The target was a glutaredoxin domain-containing protein from Paramecium.

Target sequence: MGGNSSNIMKPEEIKSEKTVVVYGSDNCPYCFKVKKIFEELNVQIDYRNVDENKNYDEEKQKLMTFLKYDTIPLVFIKNQFIGGCSNVKELEAKGELLNKVQ

Starting minibinder sequence: NSLSPSNQRLFEKIMRMVEKEMHHELNEAEFRELLRLLKEMIARKGIPDKIRETLKDLYPYVEFKFGKFLREQAAAAQ

A model of the two together, with the target as the first chain:
């Protein structure tokens, strides 16, 4: 009956049909920027809105505990933690973001 | 990356209004004012590149929130 710590979640436990998963909020300008970046690249994302879904907020909190990372957005590509908005912007500026998705 | 006193006051006003909307508190007049102030400051000389990029990122976010506000107002008027 759930032998793992209930206060953490590891990135490999994220289940999604999409390559990119983002935990974020529509009240967060950085989260909005990340959505726009992927939208402009024609990359479909699994955007998990923590304001509108308590399960996503709980997942976000558990992921933050495991990652020791305390801001949103949380961006995952192929179940690997990429970071937040600044990390996505850096990959975009290098022309490497789309390669990570593929 | 220092701002002139005039630019500092404008930036602080913009950021206070953005923070207010992070709590869903702007009315229509305040949205229109915030968009106007963002456009004005983006066009000003003497703005460090990092701050100008931040303002350019905020503009479409505020447009998104304003669009949502207007849709909610229209639905409430039905």

Every structure and every effect on binding described here was computed, not measured in an experiment.

## Trial 1: Leu58 and Phe64

The starting design was the first reference, meaning the best design so far, on which each variant was built and judged. Two substitutions were made in its third helix: leucine 58 to valine and phenylalanine 64 to proline. Leu58 had rested against the target's Pro29, and Phe64 against its Asp26 and Phe32.

The variant came out behind in the prediction and could not be placed reliably on the target. Proline tends to break helices and valine has less reach than leucine, so either could have been responsible.

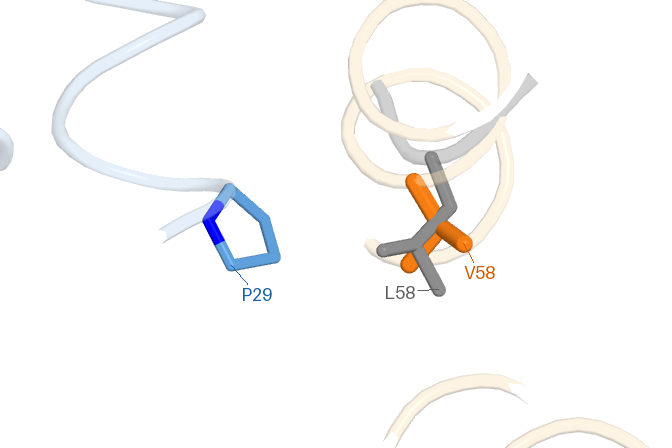
Leucine 58 to valine, overlaid on the reference pose, with the old side chain in gray, the new one in orange and the target's Pro29 in blue. In every panel, a dashed line is a polar contact in that particular model; only those that persist from model to model count as bonds in the text.

## Trial 2: Asp57 and Lys65

This trial changed the binder's aspartate 57 to isoleucine and lysine 65 to arginine, both in the third helix. Asp57 had formed salt bridges with the target's Lys33 and Lys89, while Lys65 had hydrogen-bonded to its Asn27.

Predicted binding was weaker. Ile57 lay against the target's Pro29 and Tyr30, and Arg65 only grazed its Asp26 and Asn27. The binder's Glu53 gained a salt bridge to target Lys89, while Phe64 lost contact with target Asp26. The new contacts apparently did not repay the losses.

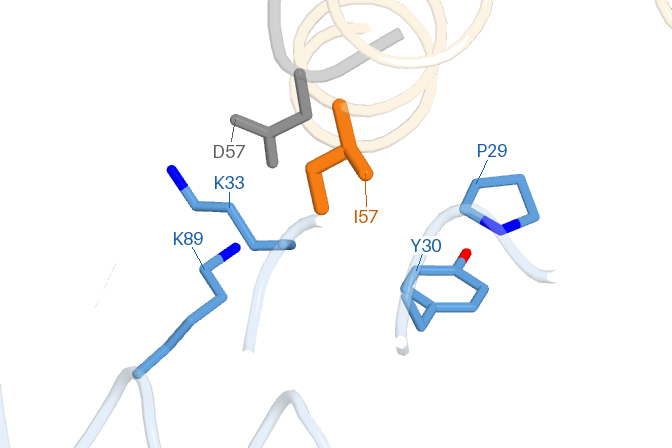
Aspartate 57 to isoleucine, with target Pro29, Tyr30, Lys33 and Lys89.

## Trial 3: Leu58 and Phe64

Leucine 58 to phenylalanine was combined with phenylalanine 64 to tryptophan. The old leucine had touched target Pro29, and the old phenylalanine target Asp26 and Phe32.

The pair came out ahead in the prediction and became the reference. Phe58 reached the target's Tyr30 as well as Pro29, Trp64 kept its predecessor's partners, and the binder's Tyr61 gained contact with target Cys28. Larger aromatic side chains probably covered this ring-rich surface more fully, although neither substitution was tested alone.

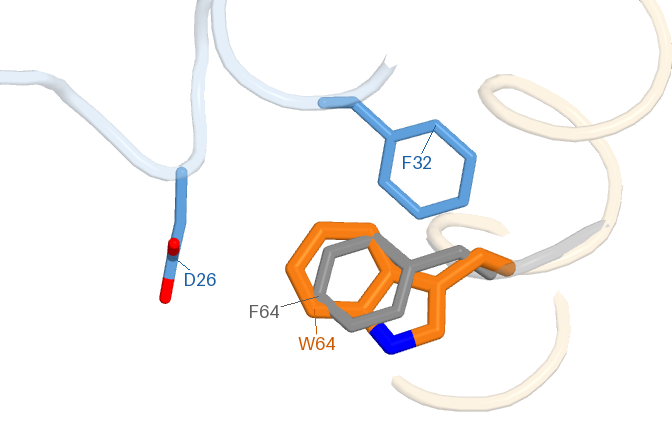
Phenylalanine 64 to tryptophan, beside target Asp26 and Phe32.

## Trial 4: Asp57

Changing aspartate 57 to glutamate added one carbon to the binder side chain that had paired with the target's Lys33 and Lys89.

The substitution was predicted to be very harmful. Both salt bridges survived, but the binder's Phe58 and Tyr61 lost their packing against target Tyr30 and Asn27, respectively. Its Met22 gained packing and a backbone hydrogen bond with target Asn27, and its Lys68 a salt bridge with target Asp26. The longer acid may have shifted the binder, though these mixed changes do not readily explain so large a penalty.

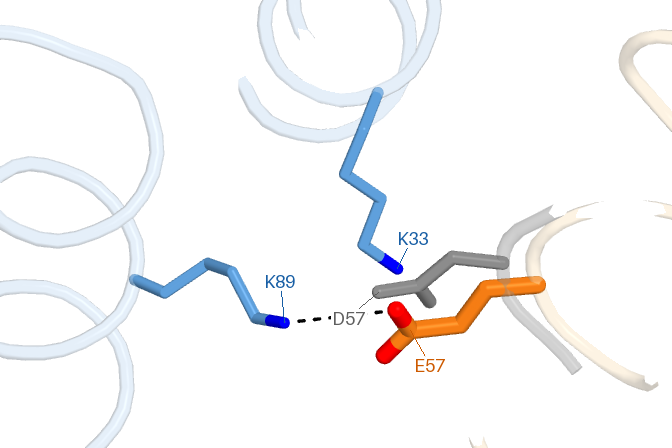
Aspartate 57 to glutamate, with target Lys33 and Lys89.

## Trial 5: Trp64

The binder's tryptophan 64, which had lain against target Asp26 and Phe32, was changed to asparagine.

Predicted binding was much weaker, and no dependable bound arrangement emerged. A small polar amide probably could not replace the broad surface that either phenylalanine or tryptophan had offered to the target's Phe32.

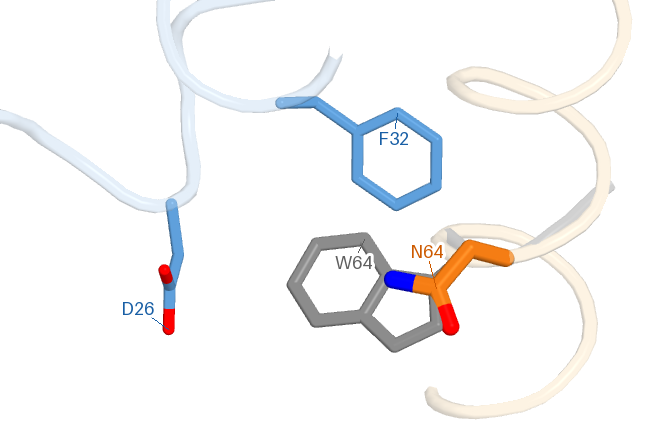
Tryptophan 64 to asparagine, overlaid on the reference pose near target Asp26 and Phe32.

## Trial 6: Tyr61 and Lys65

Tyrosine 61 to methionine was paired with lysine 65 to asparagine. From the third helix, Tyr61 had touched the target's Asn27, Cys28, Pro29 and Phe32 and hydrogen-bonded to the Asn27 backbone. Lys65 had also hydrogen-bonded to Asn27.

This variant fell far behind in the prediction, with its placement uncertain. Losing the ring and shortening the hydrogen-bond donor may both have loosened the hold on the target's loop around Asn27.

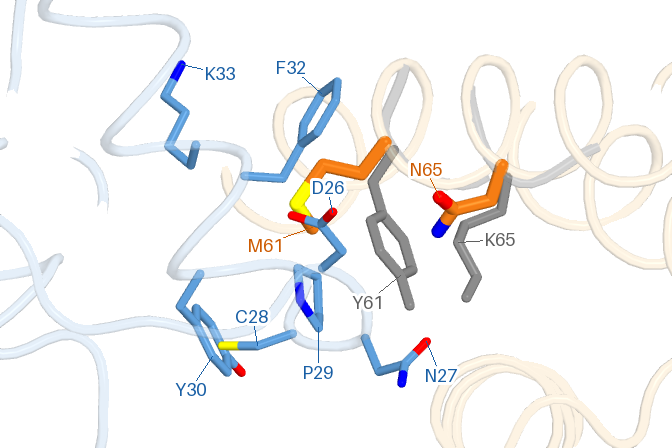
Tyrosine 61 to methionine and lysine 65 to asparagine, overlaid on the reference pose with target residues including Asn27, Cys28, Pro29 and Phe32.

## Trial 7: Tyr61

The binder's tyrosine 61 was changed to valine, replacing the ring that had spanned target Asn27, Cys28, Pro29 and Phe32.

The result was far weaker predicted binding, without a trustworthy model of the complex. Valine is short and branches near the backbone, so it probably could not reach across the same patch.

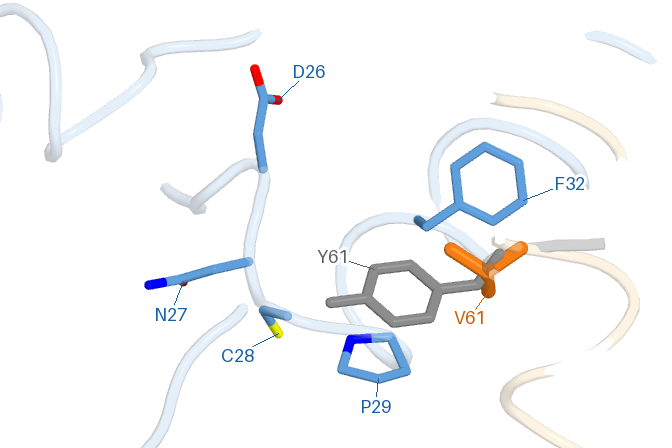
Tyrosine 61 to valine, with target Asp26 through Pro29 and Phe32.

## Trial 8: Asp57

Aspartate 57 to tyrosine put a neutral ring where the binder's acid had met target Lys33 and Lys89.

The design came out far behind in the prediction, and its position on the target was unresolved. Tyrosine cannot form those salt bridges, but glutamate had kept them and also fared badly, suggesting that size mattered here too.

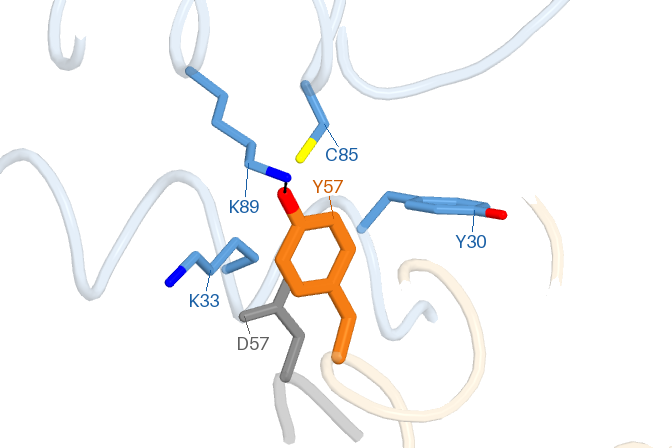
Aspartate 57 to tyrosine, with target Tyr30, Lys33, Cys85 and Lys89.

## Trial 9: Tyr61

Next came tyrosine 61 to leucine. The binder's tyrosine had contacted both the target's loop, at Asn27 and Cys28, and its adjoining helix, at Pro29 and Phe32.

Leucine was predicted to be strongly harmful, and no clear binding mode was found. It is hydrophobic and well suited to helices, so those properties were apparently insufficient without tyrosine's shape or hydroxyl.

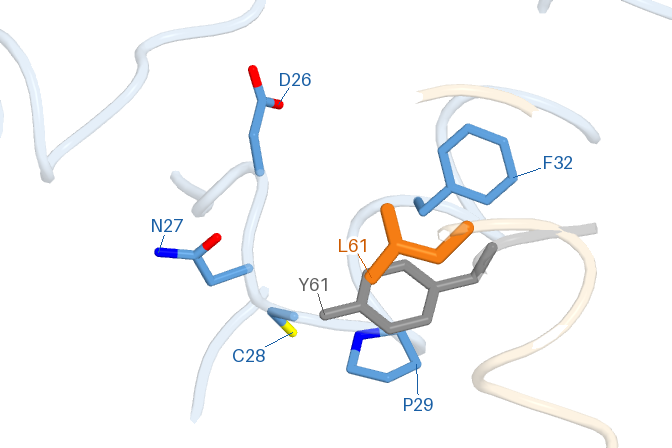
Tyrosine 61 to leucine, with target Asp26 through Pro29 and Phe32.

## Trial 10: Asp57 and Tyr61

This variant combined aspartate 57 to proline with tyrosine 61 to glutamine. Asp57 had bridged target Lys33 and Lys89, and Tyr61 had covered the patch around target Pro29.

Predicted binding weakened greatly, leaving no reliable contacts to inspect. Proline may have distorted the helix while removing the charge, and glutamine lacked the ring, but their effects could not be separated.

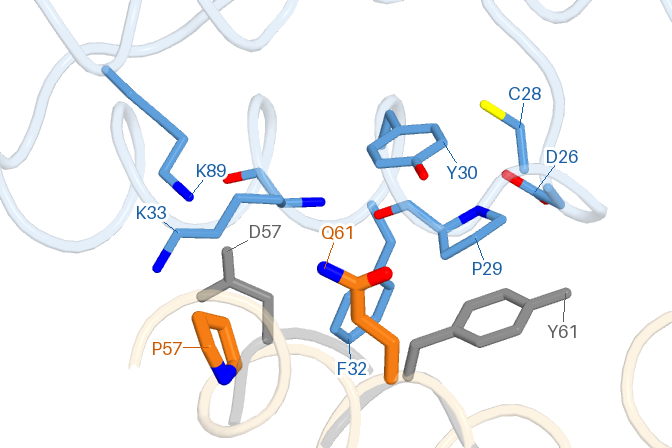
Aspartate 57 to proline and tyrosine 61 to glutamine, overlaid on the reference pose with target residues including Pro29, Phe32, Lys33 and Lys89.

## Trial 11: Lys56

Lysine 56 to glutamate reversed a charge in the binder's third helix. The lysine had made no consistent contact with the target.

The substitution was predicted to be helpful and was carried into the reference. Glu56 had no steady partner on the target either, but the binder's Glu53, one turn away, gained a salt bridge to target Lys89. A more negative surface on this part of the helix plausibly suited the target's lysines.

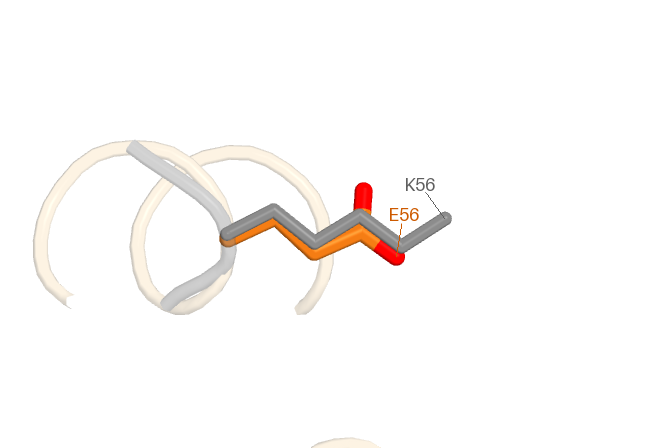
Lysine 56 to glutamate, with no target residue near enough to be drawn.

## Trial 12: Glu25

In a binder loop, glutamate 25 was changed to glycine. Glu25 had lacked any lasting contact with the target.

Predicted binding was stronger, so this variant became the reference. Gly25 likewise had no lasting contact, while the binder's Lys65 gained a hydrogen bond to the backbone of target Asp26, and Tyr61 lost its bond to the backbone of target Asn27. Glycine may have relaxed the loop or removed an unfavorable charge, but the contacts did not settle the cause.

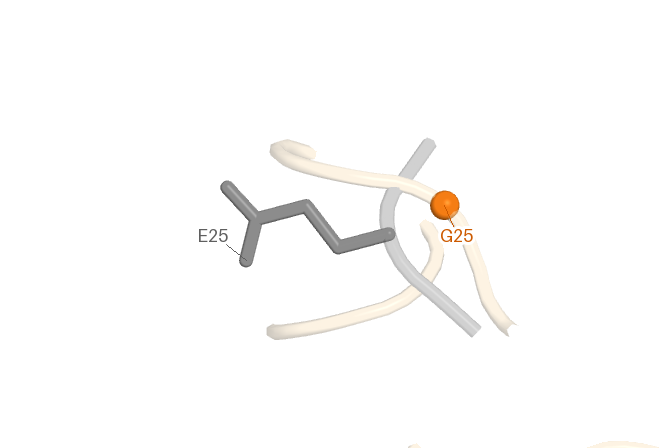
Glutamate 25 to glycine, with no target residue within drawing range.

## Trial 13: Lys65

Lysine 65 to glutamate reversed the charge of the binder side chain that had hydrogen-bonded to the target's Asn27 and Asp26 backbone.

The prediction put this variant far behind and gave it no convincing placement. Glutamate cannot donate hydrogen bonds as lysine does, and its charge was probably repelled by target Asp26.

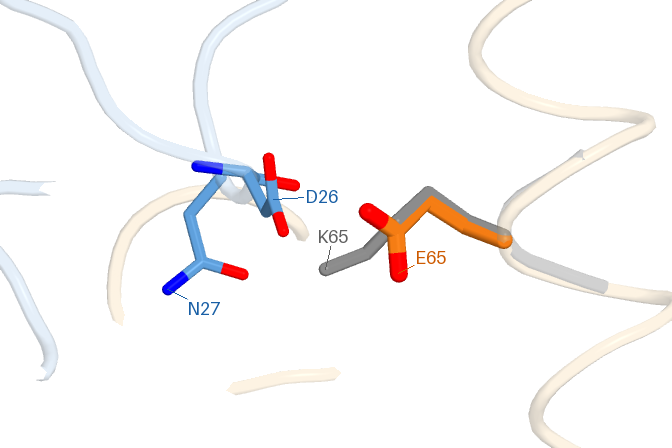
Lysine 65 to glutamate, overlaid on the reference pose beside target Asp26 and Asn27.

## Trial 14: Glu53 and Phe58

Glutamate 53 to glutamine was made together with phenylalanine 58 to valine. Glu53 had formed a salt bridge with target Lys89, and Phe58 had rested on target Pro29 and Tyr30.

Together they were predicted to be harmful. Gln53 only brushed Lys89, while Val58 scarcely reached Pro29 and no longer met Tyr30. Both the lost charge pair and the reduced packing could have contributed.

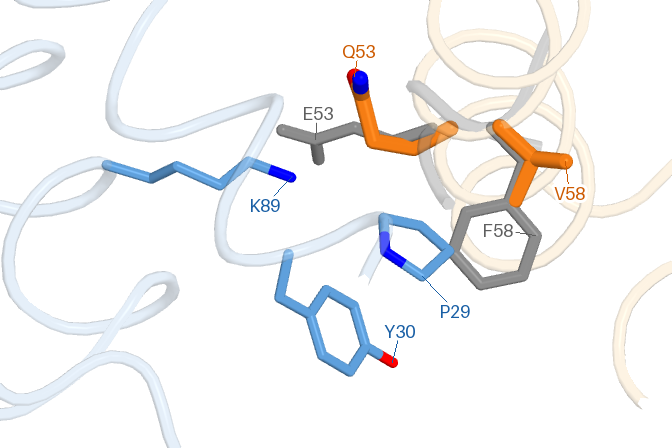
Glutamate 53 to glutamine and phenylalanine 58 to valine, with target Pro29, Tyr30 and Lys89.

## Trial 15: Met22 and Lys65

The substitutions were methionine 22 to threonine and lysine 65 to leucine. Met22, in the binder's first helix, had touched target Pro29, and Lys65 had hydrogen-bonded to target Asp26 and Asn27.

Binding was predicted to be much weaker, and the complex could not be modelled with confidence. Threonine's shorter reach and leucine's lack of a side-chain donor were both plausible causes.

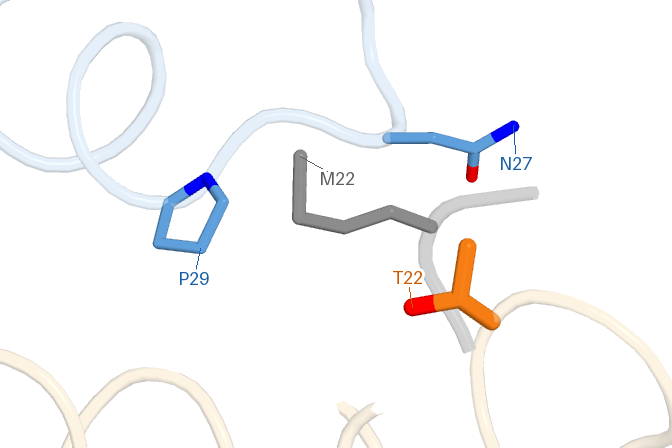
Methionine 22 to threonine, near target Asn27 and Pro29.

## Trial 16: Tyr61

The binder's tyrosine 61, still seated against target Asn27, Cys28, Pro29 and Phe32, was changed to arginine.

Arginine came out far behind in the prediction, with no well-defined docking. A flexible, charged side chain was probably a poor match for the uncharged patch that the rigid ring had covered.

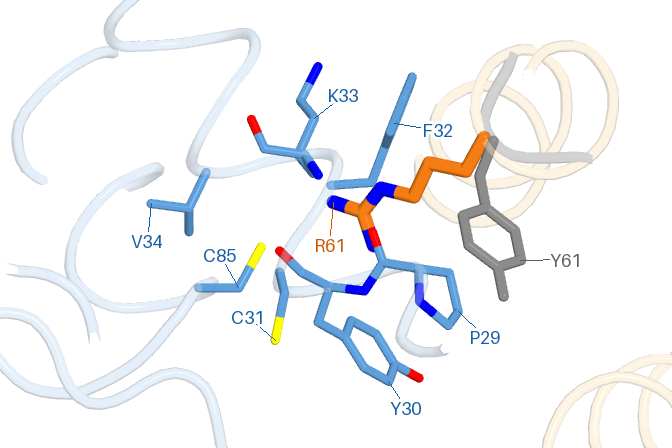
Tyrosine 61 to arginine, overlaid on the reference pose with target Pro29 through Val34 and Cys85.

## Trial 17: Pro60

Proline 60 to aspartate altered a third-helix residue that had only skimmed the target's Phe32 in the reference.

The substitution was predicted to be harmless but brought no clear gain, so it was not kept. Asp60 made the same glancing contact, suggesting that this position lay at the rim of the interface and contributed little.

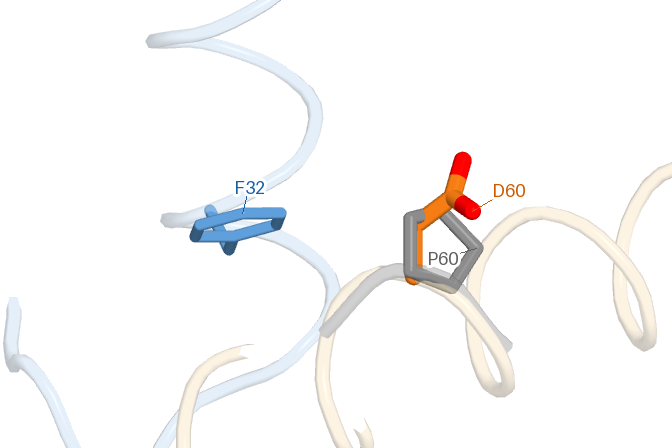
Proline 60 to aspartate, beside target Phe32.

## Trial 18: Tyr61

Tyrosine 61 to alanine left a methyl group where the binder's ring had met target Asn27, Cys28, Pro29 and Phe32.

Predicted binding was far weaker, and the bound orientation was uncertain. Because alanine favors helices, lost packing was a likelier explanation than a damaged fold.

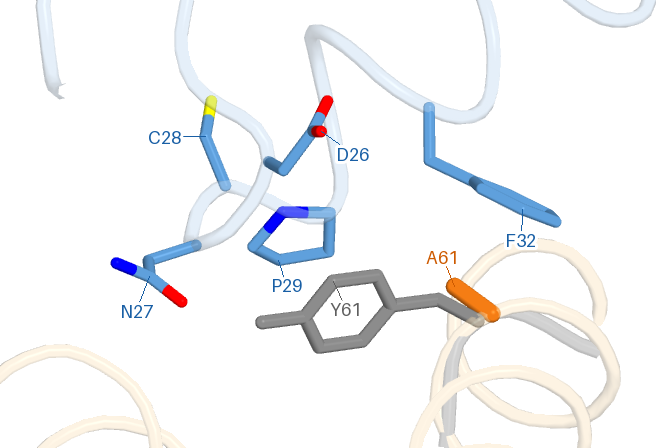
Tyrosine 61 to alanine, overlaid on the reference pose with target Asp26 through Pro29 and Phe32.

## What the predictions favored

The best design was the variant from trial 12, which came out far ahead of the start in the prediction. It carried glutamate 25 to glycine, lysine 56 to glutamate, leucine 58 to phenylalanine and phenylalanine 64 to tryptophan.

Final sequence: NSLSPSNQRLFEKIMRMVEKEMHHGLNEAEFRELLRLLKEMIARKGIPDKIRETLEDFYPYVEWKFGKFLREQAAAAQ

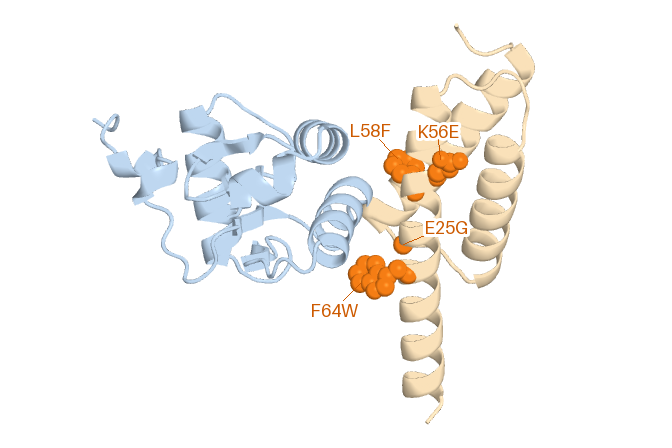
The whole final complex, with the target in pale blue, the binder in pale orange and the side chains that differ from the start as orange spheres.

The predictions favored a binder helix with an aromatic face against the target's Asp26 to Cys28 loop and its Pro29, Tyr30 and Phe32. Tyr61 was central: valine, leucine, arginine and alanine each fell far behind, although no other aromatic was tried. Phe58 and Trp64 were favored as a pair, and Met22 added contact from the first helix.

On either side of those rings, the predictions favored complementary polar groups: Glu53 and the short acid Asp57 for the target's lysines, and Lys65 as a donor to its Asp26 and Asn27. Glu56 and Gly25 helped without steady contacts of their own, and position 60 tolerated aspartate. The changes to avoid were a longer or bulkier residue at 57, even an acidic one, loss of the ring at 61, a small polar residue at 64 and a negative charge at 65. Valine at 58 and proline at 57 or 64 also looked unfavorable, though they were tried only alongside other substitutions.